Nanobody design against an orphan protein from Pseudoalteromonas tunicata

Target, the Pseudoalteromonas tunicata orphan protein (possibly one domain of it): MKMKKLTIAVITSIATMATLSVNAASFEATNNSLETNLCMVAATGDTSQFYRTLRQQQREIRDVAKSVHCNGVSIAKFAKEHGATQIAKKLARFQ

Starting nanobody, numbered sequentially along the chain: QVQLQESGGGLEQAGDSLRLSCAASGLTSNTIASGWFRQAPGKEREFVAYILRKGSSTYYTNSVKGRFTISRDNAKNTVYLQMNSLKPEDTAVYYCARSRSVSNLLSSGSWDYWGQGTQVTVSS

The predicted pose of the binder on its target:
């Protein structure tokens, strides 16, 4: 029964893609909130608060340096652009 | 739930100064950036400046660096744009905005709350 199974598979694929689209959009919004917090704390230049934030999010500085982007640039560059030179240097070591 | 109200726009001559204000009301505790955009006739809305809520870090588009200053008065929940050495190309409707994230602050599409706009006109 080709049409019913293909229709069910297509509906399942559409539902999966719709779920992925909704979940991906929802995941990106949630991930953006956590990354926004990392970006904002990095821009303050407060090293102690930055490391506390890493711990609270269960993130390692090596991973954050490689994967987190702020305002379209790496978090290291973002920190540097906002005068957070010490945090920028620590992050730059892992790029 | 967050309302923004601009004021201070007007007609100025080139070289003059003008200060825009953006008073916020409502629950602003989840906004982390305040900014200004502008839109000239027939053009897309473009980024001017932002200030981060924490640390008062600022960022400016290149064409206004050294002439414009964004600042904040937390007691009045108000953000300012001091515009010095105005040029005719600064003529636009100026919008203030607030964002809950820093993912793409140069794009108007990433900002959550907007004011109504105030006209700034600079004659030569």
């Amino acid at each position: 029964m080709k049409m019913k199974k293909l229709t069910i598979a297509v509906i399942t694929s559409i539902a999966t893609m719709a779920t992925l689209s909704v979940n991906a959009a929802s995941f990106e919004a949630t991930n953006n909130s956590l990354e926004t917090n990392l970006c904002m704390v990095a821009a303050t230049g407060d090293t102690s608060q930055f490391y506390r934030t890493l711990r609270q999010q269960q993130r390692e500085i090596r991973d954050v340096a490689k994967s987190v982007h702020c305002n379209g640039v790496s978090i290291a560059k973002f920190a540097k652009e906002h005068g957070a030179t010490q945090i920028a240097k620590k992050l730059a070591r892992f790029q | 739930q967050v309302q923004l109200q601009e004021s201070g726009g007007g007609l100025e001559q080139a070289g003059d100064s003008l200060r825009l204000s953006c008073a916020a009301s409502g629950l602003t505790s989840n906004t982390i950036a305040s900014g200004w955009f502008r839109q000239a006739p027939g053009k897309e809305r473009e980024f001017v400046a932002y200030i981060l809520r924490k640390g008062s870090s600022t960022y400016y588009t290149n064409s206004v660096k050294g002439r414009f200053t964004i600042s904040r008065d937390n007691a009045k929940n108000t953000v300012y744009l001091q515009m010095n050495s105005l040029k005719p190309e600064d003529t636009a409707v100026y919008y203030c905005a607030r964002s809950r994230s820093v993912s793409n602050l140069l794009s108007s599409g990433s900002w959550d709350y907007w004011g109504q706009g105030t006209q700034v006109t600079v004659s030569s």

All structures and binding effects described here were computed, and none was measured.

Trial 1. The starting nanobody, as the first parent sequence, received T to S at position 58 and Y to K at position 59 in CDR2, and L to E at position 105 in CDR3. T58 had grazed target H82, Y59 had packed against target E81, and the backbone of L105 had hydrogen-bonded to target N71. The variant was a poorer predicted binder. It could not be placed on the target with confidence, so its contacts were unknown. Losing an aromatic ring or putting a charge near N71 may have been costly, but the effects could not be separated, and the parent was kept.

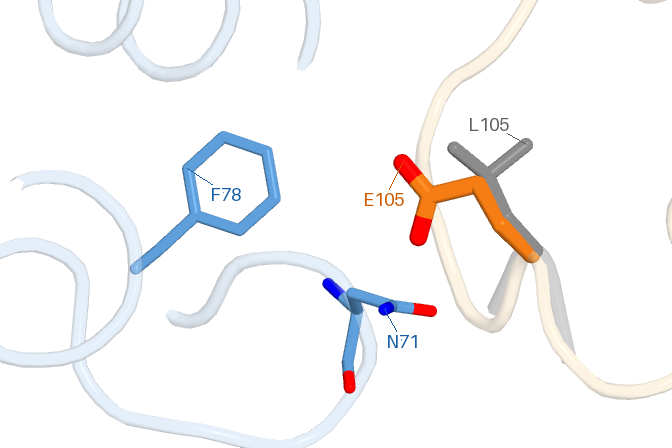
L to E at position 105, overlaid on the parent's pose near target N71 and F78, with the old side chain gray, the new one orange and target residues blue. In every panel, a dashed line is a polar contact in that particular model; the discussion ignores those that don't recur across predictions.

Trial 2. The replacements were T to Q at position 58, S to R at position 101 and V to A at position 102. T58 had lain at the edge of target H82, and S101 against target T36. V102 had packed on target T36 and C39, and its backbone had hydrogen-bonded to T36 and to the backbone of target N71. Computed binding went down. No reliable pose emerged. Alanine may have offered too little nonpolar surface to the target helix, although either other replacement could have been responsible. None was retained.

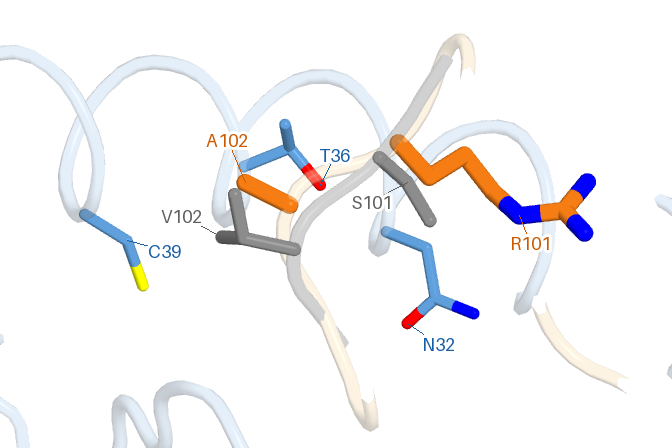
V to A at position 102 and S to R at position 101, overlaid on the parent's pose beside target N32, T36 and C39.

Trial 3. This trial combined A to V at position 33 in CDR1, V to I at position 102 and L to Y at position 106. A33 had made no steady contact, V102 had rested on target T36 and C39, and L106 had bonded to target N71 through its backbone. Predicted affinity increased greatly. I102 reached target M40 as well as T36 and C39, though without valine's backbone bonds, while Y106 both packed on N71 and hydrogen-bonded to it. V33 stayed off the target. Binder N104 gained a backbone bond to N71, and binder S103 lost one. A longer hydrophobic side chain on the helix and a tyrosine against the asparagine amide were both plausible contributors. All three replacements entered the parent sequence.

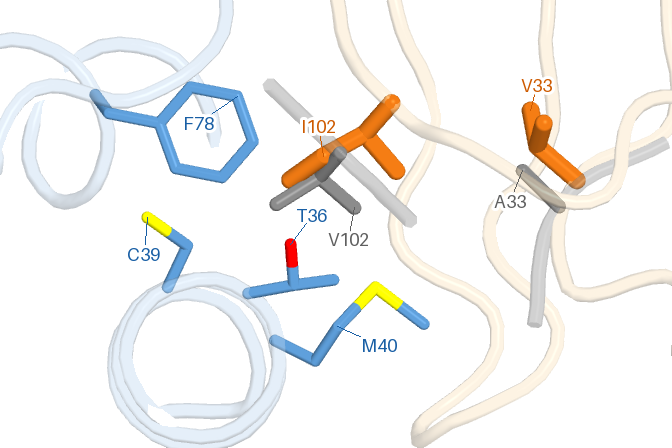
V to I at position 102 and A to V at position 33, shown with target T36, C39, M40 and F78.

Trial 4. The only replacement was S to N at position 103, where serine had made just slight contact with target N71. Predicted binding was improved. N103 hydrogen-bonded to the backbone of N71, and binder I102 now also packed on target C70. Asparagine extends farther than serine, and its amide can donate or accept hydrogen bonds, which probably let it reach the main chain of this target loop. N103 was carried forward.

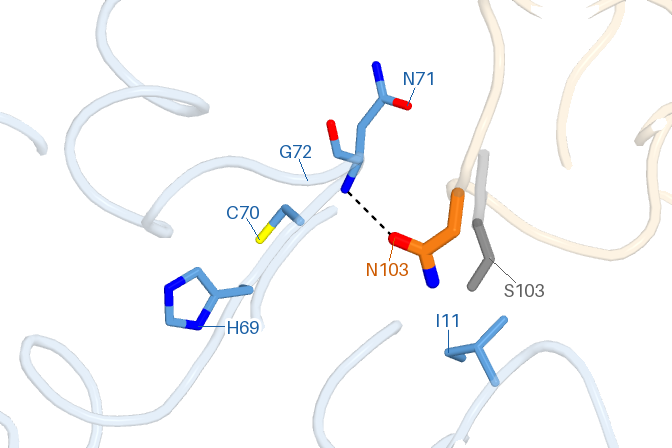
S to N at position 103, with target I11, H69, C70, N71 and G72.

Trial 5. Next came I to T at position 102. The isoleucine had packed against target T36, C39, M40 and C70. Predicted affinity decreased. The nanobody adopted a different pose, in which T102 packed on target T44 and D46 and hydrogen-bonded to D46. Threonine is branched like isoleucine but smaller and polar, so the shift suggested that the original pose depended on a nonpolar side chain here. I102 stayed in the parent sequence.

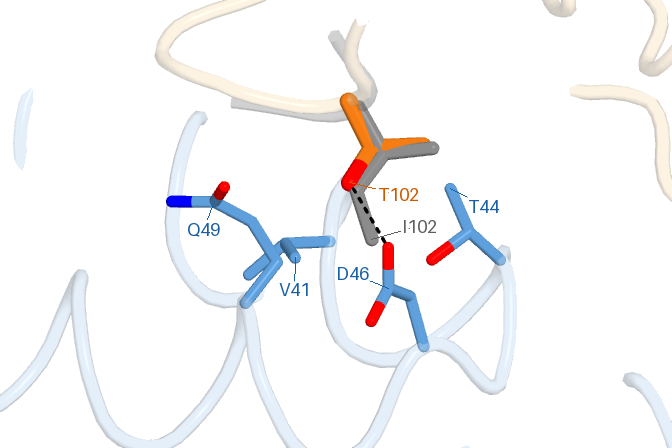
I to T at position 102, with the parent overlaid on the variant's pose near target V41, T44, D46 and Q49.

Trial 6. The variant carried Y to P at position 50, L to M at position 52 and N to H at position 103. Y50 had packed on and hydrogen-bonded to target H82, L52 had packed on target F78, and N103 had bonded to the backbone of target N71. Computed binding went down sharply. The model gave no trustworthy arrangement of the complex. Proline lacks tyrosine's aromatic ring and hydroxyl and can distort a beta strand, making it a reasonable suspect, but all three positions had been in contact with the target. The parent was kept.

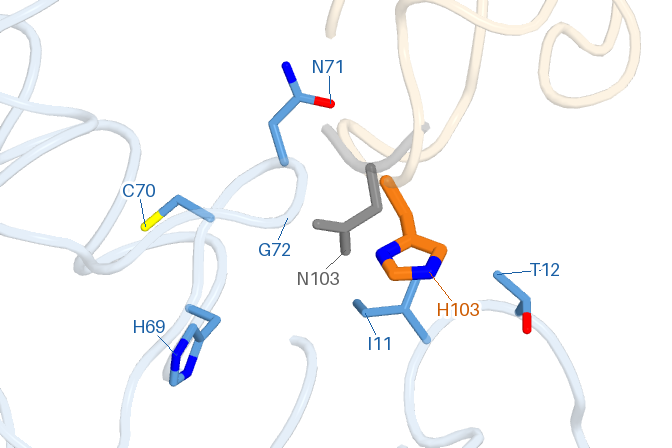
N to H at position 103, overlaid on the parent's pose with target I11, T12 and H69 through G72.

Trial 7. The replacements were S to L at position 34, R to V at position 53 and T to V at position 58. S34 had lacked a steady contact, while R53 and T58 had only brushed target M40 and H82, respectively. This variant was a better predicted binder. L34 and V53 made no lasting contact, and V58 still only skimmed H82. The differences appeared elsewhere: binder I32 gained packing on target T36, binder L52 gained packing on M40, and binder K54 formed a hydrogen bond to target N37. K54 also left target T44, and binder I102 left target M40 and C70. The new residues may have acted indirectly by adjusting how the loops sat, with no way to credit any one of them. All three joined the parent sequence.

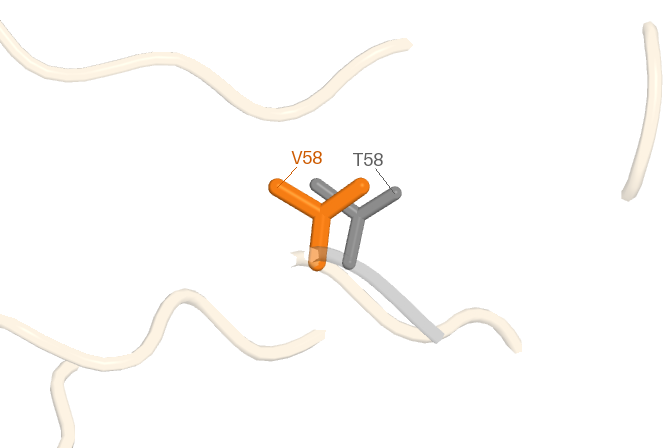
T to V at position 58, with no target residue near enough to be drawn.

Trial 8. This trial made K to L at position 54, S to G at position 57 and Y to L at position 106. K54 had bonded to target N37 and packed on M40, S57 had packed on target A43 and bonded to its backbone, and Y106 had packed on and bonded to target N71. Predicted binding was greatly reduced. The variant's position on the target was too uncertain to assign contacts. Each replacement removed a side chain capable of hydrogen bonding, so the losses may have added up across CDR2 and CDR3. The parent was unaltered.

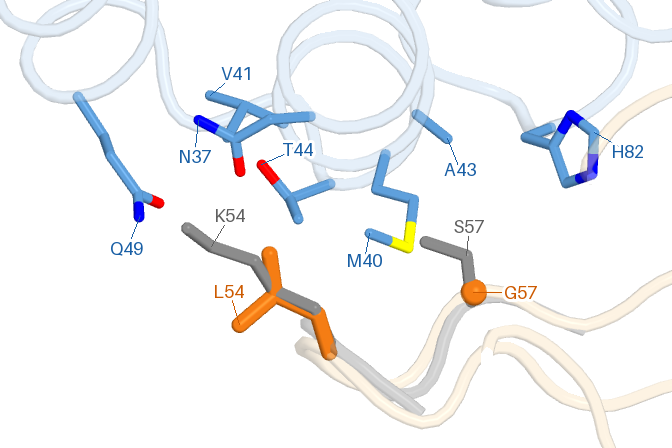
K to L at position 54 and S to G at position 57, overlaid on the parent's pose near target N37, M40, A43, T44 and H82.

Trial 9. The parent received N to D at position 30, S to P at position 108 and W to Y at position 111. None of the old residues had touched the target steadily. Predicted binding was essentially unchanged. The new residues also stayed clear of the target, which probably explained the tolerance. Binder Y59 lost its packing on target H82 at no evident cost. The replacements were not carried forward.

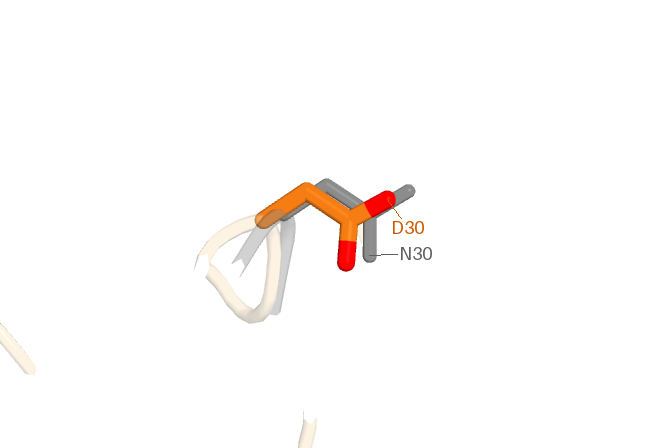
N to D at position 30, with no target residue close enough to appear.

Trial 10. S to P at position 108 was tested alone, at a CDR3 site with no persistent target contact. Computed binding stayed about level. P108 made no steady contact either. Proline restricts the backbone, but this part of the loop apparently accepted the restriction without benefiting from it. The parent kept S108.

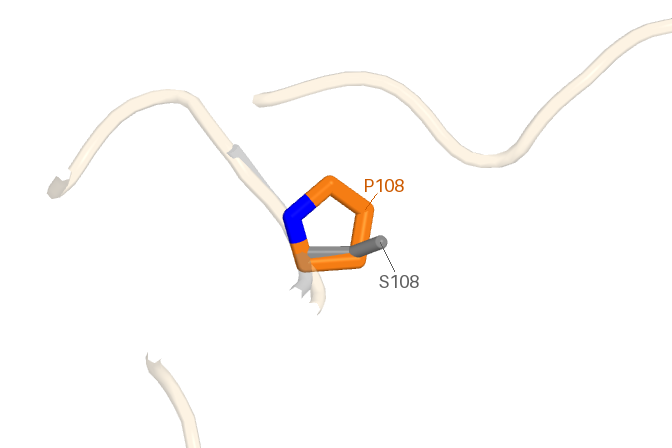
S to P at position 108, with no target residue within drawing range.

Trial 11. The single replacement was Y to R at position 106, where tyrosine had lain against target N71 and hydrogen-bonded to it. The result was a much poorer predicted binder. No dependable pose was found. Arginine can donate hydrogen bonds, but its flexible, charged side chain apparently could not stand in for the rigid ring and hydroxyl of tyrosine. This isolated position 106 as important to the parent, and Y106 was retained.

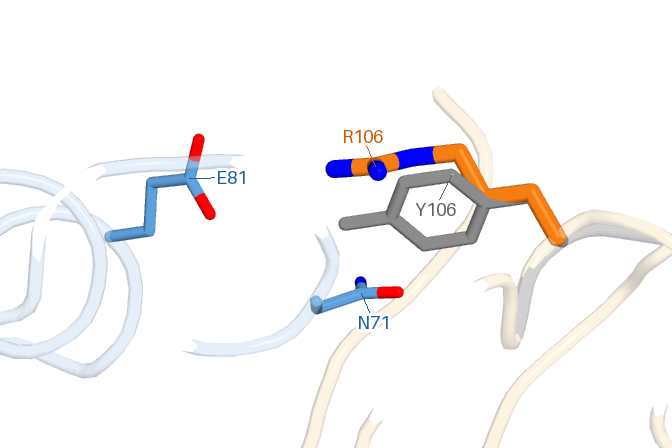
Y to R at position 106, with target N71 and E81.

Trial 12. Here I to S at position 32 accompanied S to G at position 57 and Y to H at position 106. I32 had packed on target T36 and M40, S57 had packed on target A43 and bonded to its backbone, and Y106 had packed on and bonded to target N71. Predicted affinity decreased steeply. The complex had no well-defined pose. All three side chains became smaller, and CDR1 lost a hydrophobic contact residue, so the binder may have lost its fit at several places at once. None of the replacements was kept.

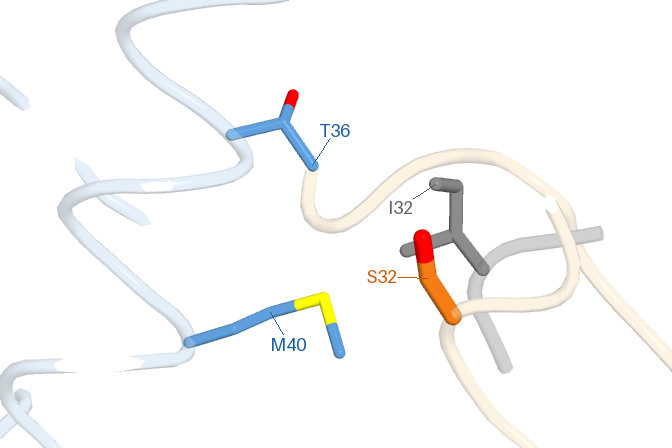
I to S at position 32, beside target T36 and M40.

Trial 13. The replacements were I to V at position 102, S to G at position 110 and W to Y at position 111. In this parent, I102 had packed on target T36 and F78 and shared a backbone hydrogen bond with target N71. S110 and W111 had made no steady contact. Computed binding went down by a large margin. V102 kept the backbone bond and T36, but touched target C39 in place of F78, and binder Y59 lost its packing on target H82. G110 and Y111 remained off the target. Since Y111 and the loss of that Y59 contact had been tolerated in trial 9, the likelier causes were valine's shorter reach or a loosening of CDR3 by glycine. The parent was retained.

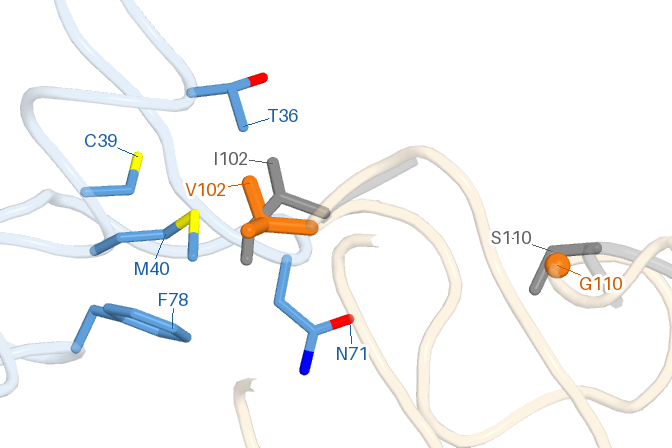
I to V at position 102 and S to G at position 110, with target T36, C39, M40, N71 and F78.

Trial 14. Three aromatic residues were introduced: I to F at position 32, S to Y at position 57 and L to F at position 105. I32 had rested on target T36 and M40, and S57 had sat against target A43, bonded to its backbone. L105 had packed on target N71 and bonded to it through its own backbone. Predicted binding was strongly reduced. The variant could not be positioned reliably. The rings may have crowded surfaces that already fitted closely, particularly where tyrosine replaced the small serine, though no individual effect was established. The parent stayed as it was.

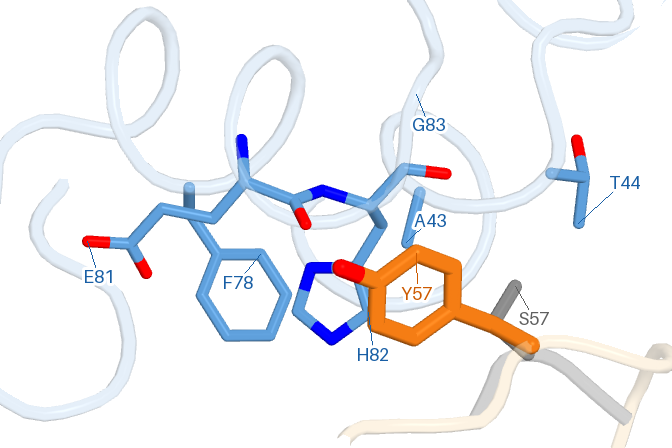
S to Y at position 57, overlaid on the parent's pose near target A43, T44, F78, E81 and H82.

Trial 15. Y to H at position 106 was made alone, replacing the tyrosine that had packed on and hydrogen-bonded to target N71. Predicted affinity decreased greatly. H106 made only marginal contact with N71. Histidine is aromatic and polar but shorter than tyrosine. Together with the arginine result, this suggested that the site needed tyrosine's particular reach and shape, beyond a simple ability to form hydrogen bonds. Y106 remained in the parent sequence.

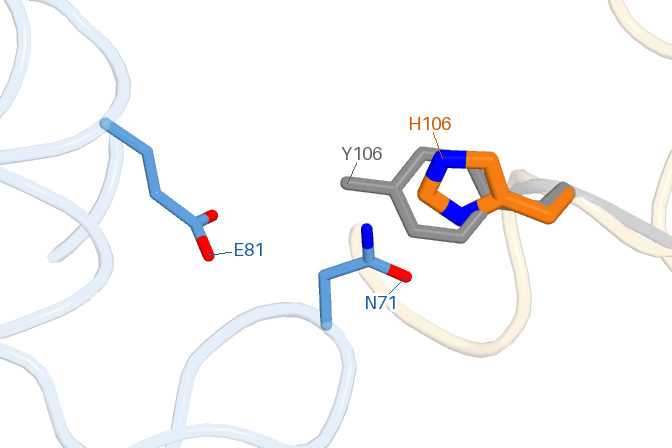
Y to H at position 106, shown with target N71 and E81.

Trial 16. The sole replacement was W to Y at position 111, where tryptophan had made no regular contact with the target. The variant was about as good a predicted binder as the parent. Y111 also lay outside the interface. Binder Y106 lost its packing on target N71 but kept its hydrogen bond, hinting that the bond mattered more. The neutral result also supported looking to positions 102 and 110 to explain trial 13. W111 was kept.

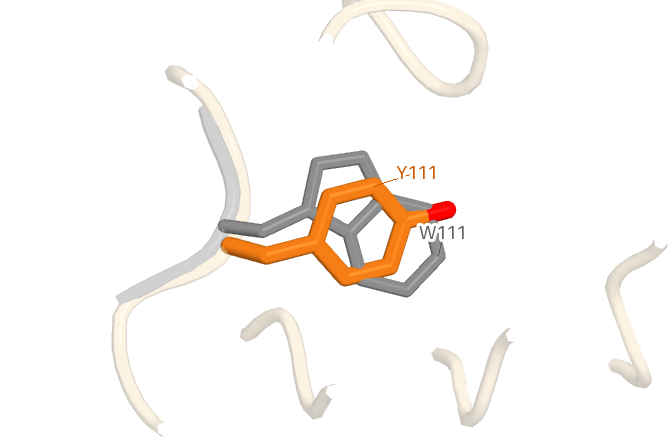
W to Y at position 111, with no target residue near enough to be shown.

Trial 17. This trial combined I to D at position 32, N to S at position 103 and Y to R at position 106. I32 had packed on target T36 and M40, N103 had bonded to the backbone of target N71, and Y106 had packed on and bonded to N71. Computed binding went far down. No credible pose was obtained. The replacements put a charge by the methionine, undid the replacement from trial 4 and repeated that of trial 11. Because R106 alone had been enough for a large predicted loss, little could be learned about the other two. The parent was kept.

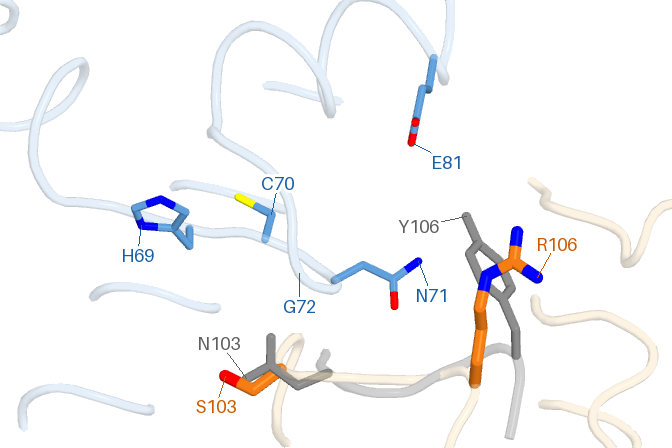
N to S at position 103 and Y to R at position 106, with target H69 through G72 and E81.

Trial 18. The replacement was Y to R at position 59, where tyrosine had packed against target E81 and H82. Predicted binding was markedly reduced. R59 still packed on both residues but formed no salt bridge with E81. Binder K54 lost its hydrogen bond to target N37 and gained packing on target T44, while binder S57 lost its packing on target A43. The tyrosine ring may have helped seat CDR2 in a way that a flexible, positive side chain could not, which would also fit the lysine variant in trial 1. Y59 was retained.

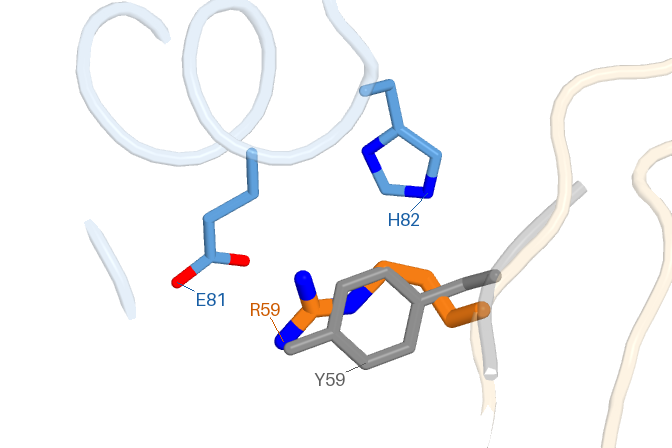
Y to R at position 59, beside target E81 and H82.

The best design was the parent sequence established in trial 7, a far better predicted binder than the starting nanobody, with a confidently modelled interface. It carried V33, L34, V53, V58, I102, N103 and Y106 as its replacements.

Final nanobody: QVQLQESGGGLEQAGDSLRLSCAASGLTSNTIVLGWFRQAPGKEREFVAYILVKGSSVYYTNSVKGRFTISRDNAKNTVYLQMNSLKPEDTAVYYCARSRSINNLYSSGSWDYWGQGTQVTVSS

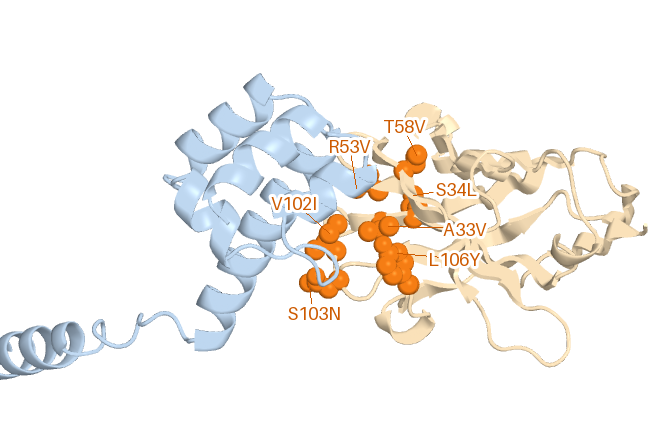
The whole final complex, with the target pale blue, the binder pale orange and the side chains that differ from the start as orange spheres.

The predictions favored a binder that surrounded target N71 with CDR3 hydrogen bonds while covering the neighboring helices with hydrophobic side chains. Binder positions 102, 104 and 105 bonded to N71 through their backbones, and L105 also packed on it. Asparagine was preferred to serine at 103, where it reached the N71 backbone, and tyrosine was strongly preferred to arginine or histidine at 106. Position 102 favored a sizeable nonpolar side chain, with isoleucine spanning target T36 and F78.

Along the helices, the favored design placed I32 on target T36 and M40, and L52 on target M40 and F78. Polar side chains supplied hydrogen bonds, from binder K54 to target N37, from the small S57 to the backbone of target A43, and from Y50 to target H82. These five binder positions were changed only in combinations, so their individual requirements remained uncertain. The evidence was more direct at 59, where tyrosine was favored against target E81 and H82.

The predictions argued against a polar side chain at 102, against replacing Y106, and against trading the ring at 59 for a positive charge merely because a glutamate lay nearby. Shrinking or enlarging several contact residues together also fared poorly. The replacements tried at 30, 108 and 111 made little predicted difference, whereas the set at 34, 53 and 58 suggested that residues with little or no target contact could still improve how the binding loops fitted.